# Side-chain swaps in a minibinder against a TIGR02453 family protein

The target, a TIGR02453 family protein from the Terrabacteria group: MSRFEGFDAQVPEWFVGLEADNSKTYFDAHRPYYERAVRGQLTALLADLSEELGGETKIFRQNRDVRFSVDKSPYKTQTYGILSGSTLTPAGLYVGISADGLTAGGGYWRMERDQLERYRSAVADDERGADLAARTAEVEAAGLEQWGESLATAPRGYPRDHPRIEMLRRKSVTFGRRLPVGDGIGATEGRTFVAGTWTSSAPVLHWLDTHVGPTTAPPRRR

The starting binder, 92 residues long: GIIQYRVDDIEKFKEKLLKDDADVVFDGNDITISVDDSDLDPSYELLGEYDPETKILVADLGNKTNLHQLEILALANNFAEFFGIKIVDLDE

Backbone model:
């Protein structure tokens, strides 16, 4: 039985209010709505998607970590979570809600040095690189946008005129899309949007999981 | 998560660290920053190694907590802005 009931039309207004007065006093006064209609619904959505696709859910805290931040605003202006270890990918799949709507996406948001080395080697290979280009086109044709940053210039050891130079410059490989709340997002609409987005990103996720995979570098320790 | 920062003036950077309410240990070119848990924020540890010739601080953010890559990116960017230093990509 689905736990997700949807996001009502007032969700964007709640975020706009928090943005205008990002304070503990304001948040505490408006916390009941947040708990029920924002965090509560996102939690229910992830639970339903976890039941469908497998994996473990995590909802991130609404508090910003301001301890080393110029911006001392205590609260995030979006609420988000991940599904990890689903049947689609061992990696994380993102879902979030904000004034701009329901956002879903997947990919590798930050590749460590060993991952970047494998990524660039695979992209530079004519067969594997052309495969990623085709999968990227497929994912974009399904309506997903590519997000993330790139190097300003060619990576060290690769020519500037490489046929796939734009792919070689990527620091992350992520795809997603957004659904505005509008007059409200119904339960079926929200679940279908997120699951569909994640499923549509799978061709690129499979390529990444195959040719890049998780970092194997040990963490630094004292 | 490993992040690399260009730190042109390591002594100014150290001075800013000591002014904050973080627990900081300097051991030669090694810098350890520990931030205790609070009602609002999780604890974490930053383990840094500074190379005075290249002026690169190699920092391992969040290795003691179960921080997701999105949380690491947010911390890394906030840290860079707060200290007025830049995240660098050694592969350019």
């Amino acid at each position: 039985m689905s736990r997700f009931e949807g996001f009502d039309a007032q969700v964007p207004e709640w975020f706009v209010g928090l943005e205008a007065d990002n304070s503990k006093t304001y948040f505490d006064a408006h916390r009941p709505y947040y708990e029920r209609a924002v965090r509560g619904q996102l939690t229910a959505l992830l639970a339903d998607l976890s039941e469908e696709l497998g994996g473990e859910t995590k909802i991130f805290r609404q508090n910003r970590d301001v301890r080393f931040s110029v911006d001392k605003s205590p609260y995030k202006t979006q609420t988000y979570g991940i599904l990890s270890g689903s049947t689609l990918t061992p990696a994380g799949l993102y879902v979030g809600i904000s004034a701009d709507g329901l956002t879903a996406g997947g990919g590798y948001w930050r590749m460590e040095r060993d991952q970047l080395e494998r990524y660039r080697s695979a992209v530079a290979d004519d067969e594997r690189g052309a495969d990623l280009a085709a999968r990227t086109a497929e994912v974009e044709a399904a309506g997903l946008e590519q997000w993330g940053e790139s190097l300003a210039t060619a990576p060290r050891g690769y020519p500037r005129d490489h046929p796939r130079i734009e792919m070689l410059r990527r620091k992350s490989v992520t795809f997603g899309r957004r659904l505005p709340v509008g007059d409200g997002i119904g339960a079926t609409e929200g679940r279908t949007f997120v699951a569909g987005t994640w499923t549509s990103s799978a061709p690129v996720l499979h390529w990444l999981d195959t040719h890049v995979g998780p970092t194997t570098a040990p963490p630094r320790r004292r | 998560g490993i992040i690399q920062y260009r730190v042109d003036d390591i002594e100014k950077f150290k001075e800013k660290l000591l002014k904050d309410d973080a627990d900081v240990v300097f051991d030669g070119n090694d810098i350890t920053i520990s931030v205790d848990d609070s009602d609002l924020d999780p604890s974490y540890e930053l383990l840094g190694e500074y190379d005075p010739e290249t002026k690169i601080l190699v920092a391992d953010l969040g290795n003691k907590t179960n921080l997701h890559q999105l949380e690491i990116l947010a911390l890394a960017n906030n840290f860079a802005e707060f200290f007025g230093i830049k995240i660098v990509d050694l592969d350019e």

The site lay mostly on the target's loops. One carried Asp65, Arg67 and Phe68, with binder side chains gathered around the phenylalanine ring. The binder's second helix also reached target Phe60, Trp109 and Arg110. Its strands met the target's basic tail, Arg220 to Arg222, while its own acidic tail lay beside target Arg120 and the loop from Leu151 to Arg156.

All structures and outcomes here were predicted rather than measured, and real binding may differ.

## Design 1: D20V

Binder Asp20, in a loop, rested against target Phe68. Compared with the starting design, the D20V variant was predicted to bind far more tightly, and it became the best design so far.

Val20 touched the same ring. A small hydrocarbon side chain probably suited that aromatic surface better than a carboxylate, which is costly to strip of water. Elsewhere, binder Asp60 traded a hydrogen bond to target Arg220 for a salt bridge.

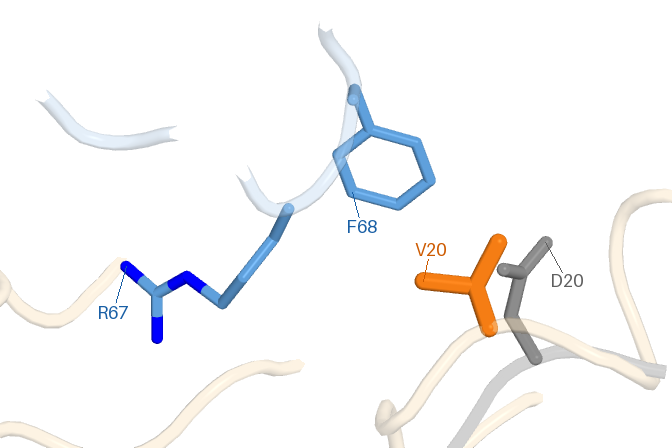
D20V beside target Arg67 and Phe68, with the old side chain gray, the new one orange and target residues blue. Here and below, any dashes link polar atoms that lie close in one sampled model; the text follows the consensus of the predictions, so the two can differ.

## Design 2: P42I and L90P

Binder Pro42, in the fourth strand, hydrogen-bonded through its backbone to target Arg67, and binder Leu90, in the tail, grazed target Arg156. In the model, the pair appeared highly beneficial to binding, and both swaps were kept.

Ile42 lay against target Asp65, and Pro90 brushed target Arg113 and Arg156. Target Arg67 changed partners, now meeting binder Val20 and Asp21. Isoleucine fits a strand better than proline and may have encouraged this rearrangement, while proline may have stiffened the tail. Neither swap was tested alone.

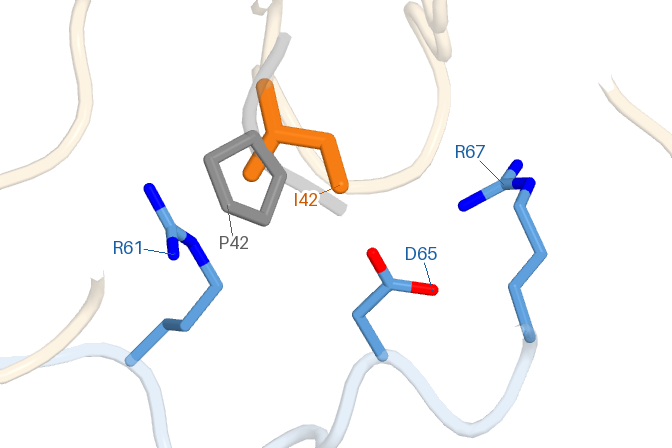
P42I with target Arg61, Asp65 and Arg67.

## Design 3: G1M and L73I

The backbone of binder Gly1 hydrogen-bonded to target Glu112, and Leu73, in the binder's second helix, touched target Arg110. For G1M with L73I, predicted binding was higher, and this became the best design so far.

Met1 settled against target Arg110, and Ile73 against both that arginine and Trp109. Binder Gln69 also bonded to the arginine's backbone. Fuller nonpolar cover of this patch may explain the gain, though either swap could have been responsible.

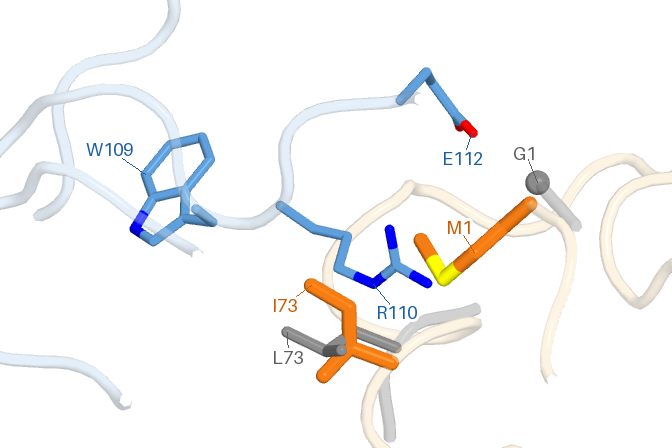
G1M and L73I with target Trp109, Arg110 and Glu112.

## Design 4: H68M and E71A

Binder His68, in a loop, touched target Lys58 and Phe60. Glu71, in the following helix, touched the same ring and formed a salt bridge with target Arg61. The prediction for these swaps was a large loss of binding, and they were dropped.

Met68 met target Phe60, Tyr80 and Ile82, but Ala71 made no lasting contact. Binder Leu70 shifted from target Phe60 and Ile82 to Tyr94. Losing the glutamate's contacts was a plausible cause, although H68M may have contributed.

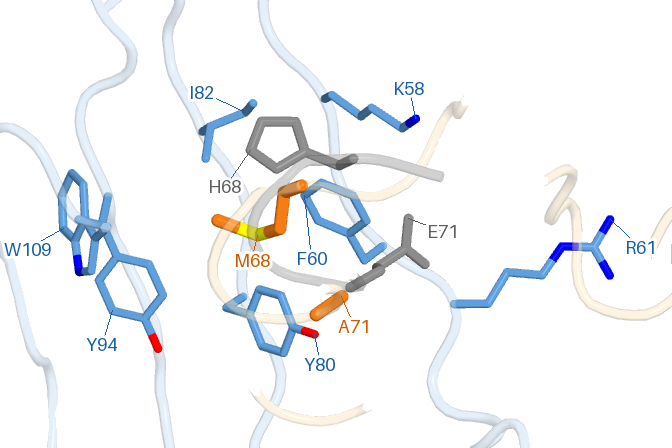
H68M and E71A amid target residues including Lys58, Phe60, Arg61, Tyr80 and Ile82.

## Design 5: F82Y and I85L

Binder Phe82, in the second helix, lay against target Phe68 and Ser69, while binder Ile85, in a loop, had no stable target partner. The variant was expected to bind about as well as the best design so far, which was retained.

Tyr82 preserved the ring's contacts and Leu85 stayed off the target, suggesting that both conservative changes were tolerated.

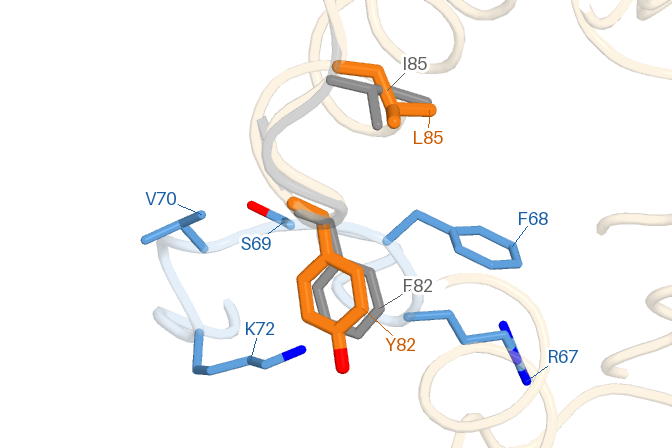
F82Y and I85L with target Arg67 to Val70 and Lys72.

## Design 6: L70K and E92D

Leu70, in the binder's second helix, nestled against target Phe60, Ile82 and Trp109. The binder's last residue, Glu92, touched target Leu151 and hydrogen-bonded to Ala152, Thr153 and Arg156. The swaps appeared detrimental to predicted binding and were set aside.

Lys70 hydrogen-bonded to target Gln78 and Tyr94 but left Phe60 and Ile82. Asp92 lost the backbone bond to target Arg156. A charge in a hydrophobic patch, a shorter terminal side chain, or both could account for the decline.

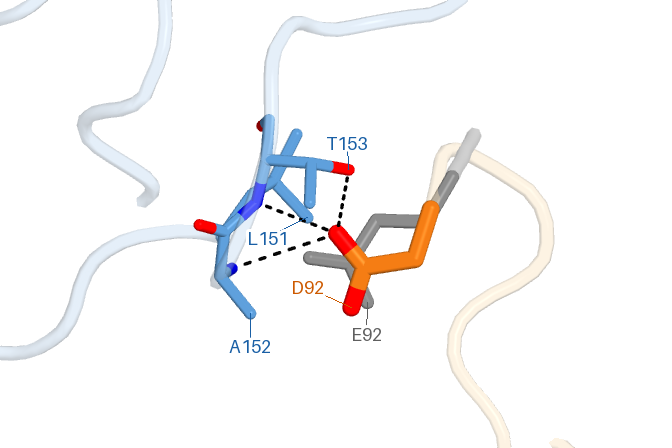
E92D with target Leu151, Ala152 and Thr153.

## Design 7: M1F

Met1, opening the binder's first strand, leaned on target Arg110. For M1F, computed binding held steady, so methionine stayed.

Phe1 covered the same arginine and added a backbone hydrogen bond to target Glu112. Either large nonpolar side chain seemed adequate here.

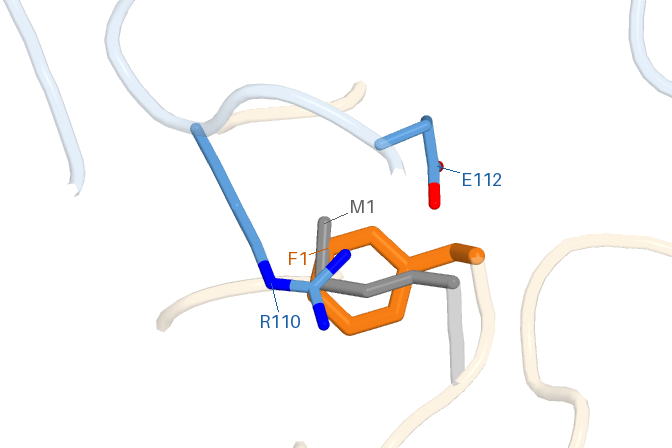
M1F beside target Arg110 and Glu112.

## Design 8: I3H and T32D

Binder strand residues Ile3 and Thr32 only skimmed target Arg110 and Arg222, respectively. The prediction was essentially no change in binding, and neither swap was kept.

His3 hydrogen-bonded to target Arg110, and Asp32 formed a salt bridge with target Arg222. These polar bonds may have done little more than replace bonds to water.

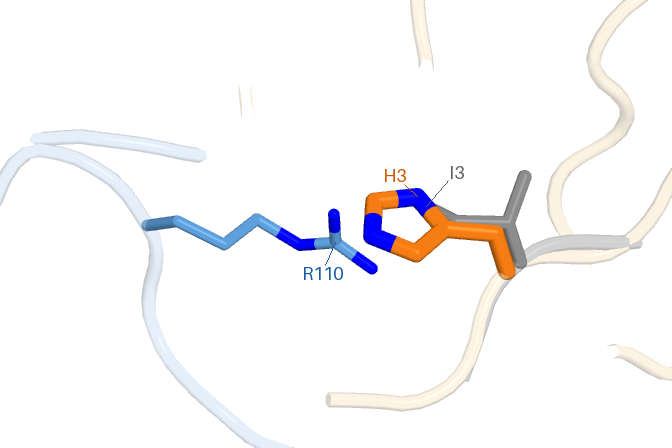
I3H beside target Arg110.

## Design 9: E49V and N78Q

Binder Glu49, in the fourth strand, formed a salt bridge with target Arg220, and binder Asn78, in the second helix, touched target Ser69. The variant and the best design so far were predicted to bind about equally, so the swaps were left behind.

Val49 lost the bridge, while Gln78 made only glancing contact with target Arg64, Asp65, Phe68 and Ser69. The bridge was probably dispensable, unless the swaps offset each other.

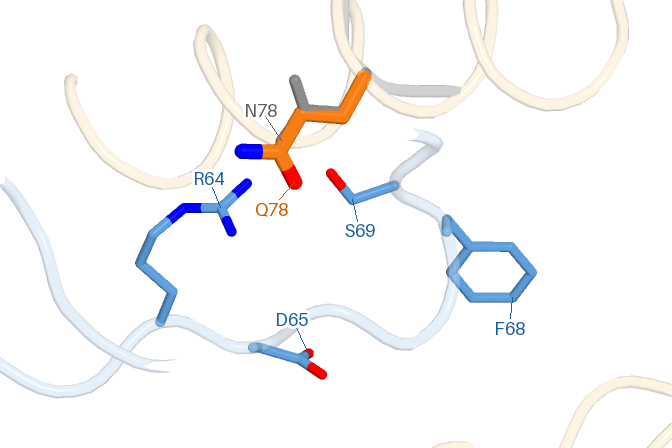
N78Q with target Arg64, Asp65, Phe68 and Ser69.

## Design 10: V20Y and E92D

Binder Val20 sat against target Arg67 and Phe68, and binder Glu92 held the target loop beginning at Leu151. In the model, the combination appeared harmful to binding, and it was discarded.

Tyr20 found no stable contact, perhaps being too bulky for valine's place. Asp92 kept most of the glutamate's contacts but again lost target Arg156. Since E92D also featured in design 6, tyrosine could not take sole blame.

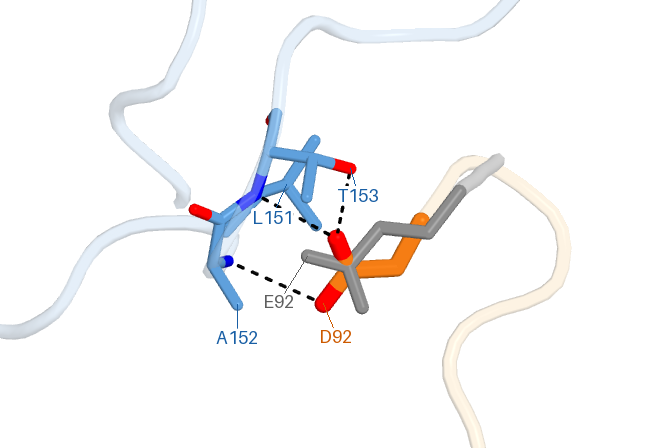
E92D against target Leu151 to Thr153.

## Design 11: D36N

Binder Asp36, in the third strand, had lost its backbone bond to target Arg67 in design 2. For D36N, expected binding was about level, and aspartate remained.

Asn36 was likewise unengaged, so the charge here probably mattered little.

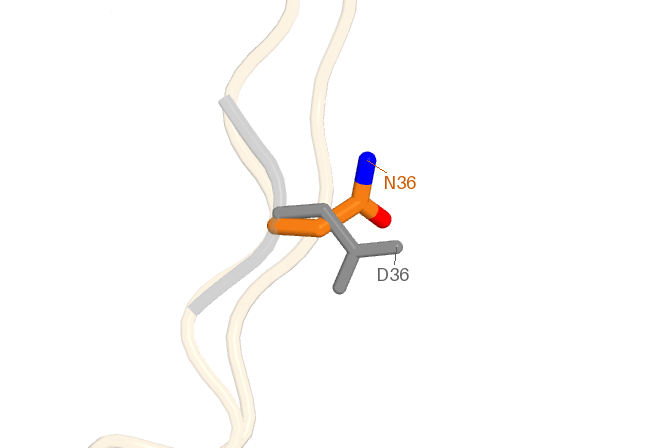
D36N, with no target residue near enough to be drawn.

## Design 12: L47R and E71F

Binder Leu47, in the fourth strand, rested on target Arg222, while binder Glu71 engaged target Phe60 and Arg61. The computed result was a loss of binding, and neither swap was carried forward.

Arg47 still touched target Arg222, bringing like charges together. Phe71 made no lasting contact, and binder Leu70 shifted as in design 4. Repulsion, the missing salt bridge to target Arg61, or both may have been responsible.

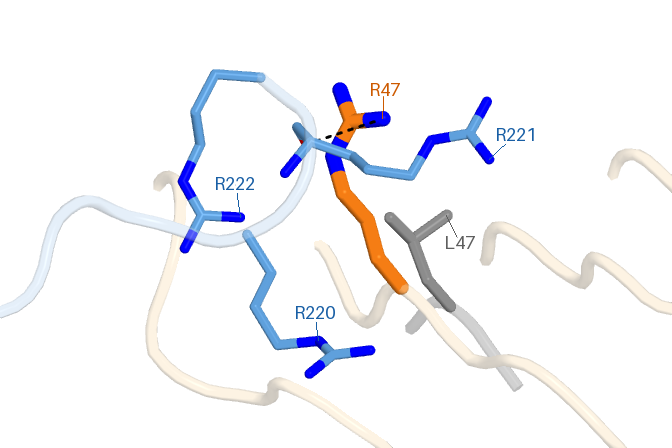
L47R beside target Arg220, Arg221 and Arg222.

## Design 13: V20L and F82Y

Binder Val20 touched target Arg67 and Phe68, and binder Phe82 touched target Phe68 and Ser69. Against the best design so far, this variant was predicted to bind more weakly, and it was dropped.

Tyr82 additionally reached target Val70. Leu20 kept target Phe68 but lost Arg67, and binder Leu17 came away from the ring. Because F82Y was tolerated in design 5, the larger side chain at position 20 was the likelier cause.

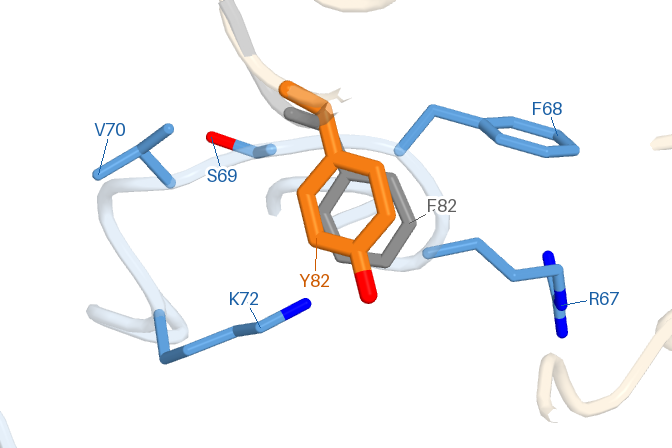
F82Y with target Arg67, Phe68, Ser69, Val70 and Lys72.

## Design 14: E71D and E92R

Binder Glu71 paired with target Arg61 beside Phe60, and binder Glu92 bonded to target Ala152, Thr153 and Arg156. For these swaps, modelled binding was lower, so both glutamates stayed.

Asp71 hydrogen-bonded to target Tyr80 instead, and binder Leu70 again shifted. Arg92 bonded only to target Thr153. Aspartate may have been too short for the salt bridge, although the loosened tail could also explain the result.

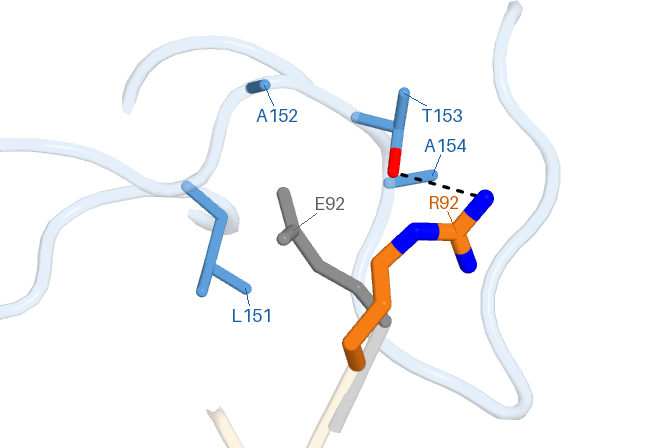
E92R with target Leu151 to Ala154.

## Design 15: N78D

Binder Asn78 lay against target Ser69. The prediction for N78D was no appreciable change in binding, and asparagine was retained.

Asp78 kept that contact, though binder Tyr44 lost its hydrogen bond to target Asp65. Together with design 9, this suggested that position 78 accepted various polar side chains.

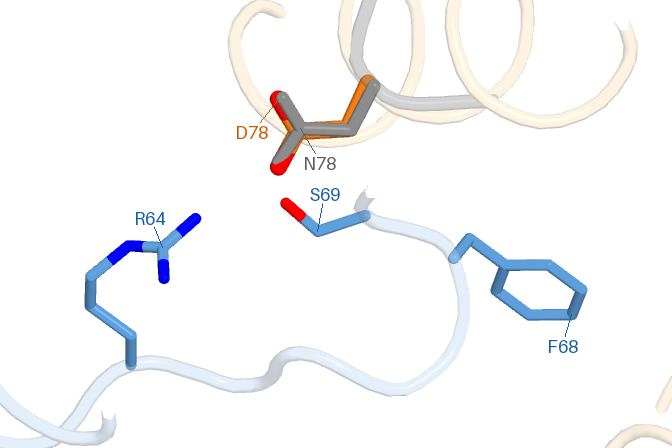
N78D with target Arg64, Phe68 and Ser69.

## What the target wants from a binder

Design 3 was the best overall, carrying G1M, D20V, P42I, L73I and L90P. It was predicted to bind far better than the start, with a confidently modelled interface.

Its sequence: MIIQYRVDDIEKFKEKLLKVDADVVFDGNDITISVDDSDLDISYELLGEYDPETKILVADLGNKTNLHQLEIIALANNFAEFFGIKIVDPDE

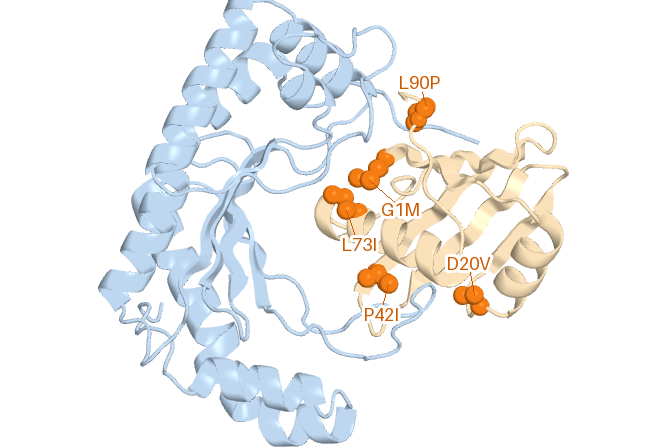
The final complex, with the target pale blue, the binder pale orange and side chains that differ from the start as orange spheres.

The predictions favored a hydrophobic enclosure for target Phe68, built from binder Leu17, Val20, Ile33, Tyr44, Leu75, Phe79, Phe82 and Phe83. The clearest preference was for compact, nonpolar valine at position 20: aspartate fared far worse, and designs with leucine or tyrosine also fell behind. Binder Ile42 with Pro90, and Met1 with Ile73, were favored as pairs.

With less certainty, since the swaps came in pairs, the predictions favored keeping binder Leu70 on the target's hydrophobic patch, Glu71 within reach of target Arg61, and Glu92 along target Leu151 to Arg156. They argued against shortening or replacing those glutamates, and against positive charge at binder positions 47 and 70. Adding polar bonds from binder positions 3 and 32 brought no predicted advantage, even against this arginine-rich site.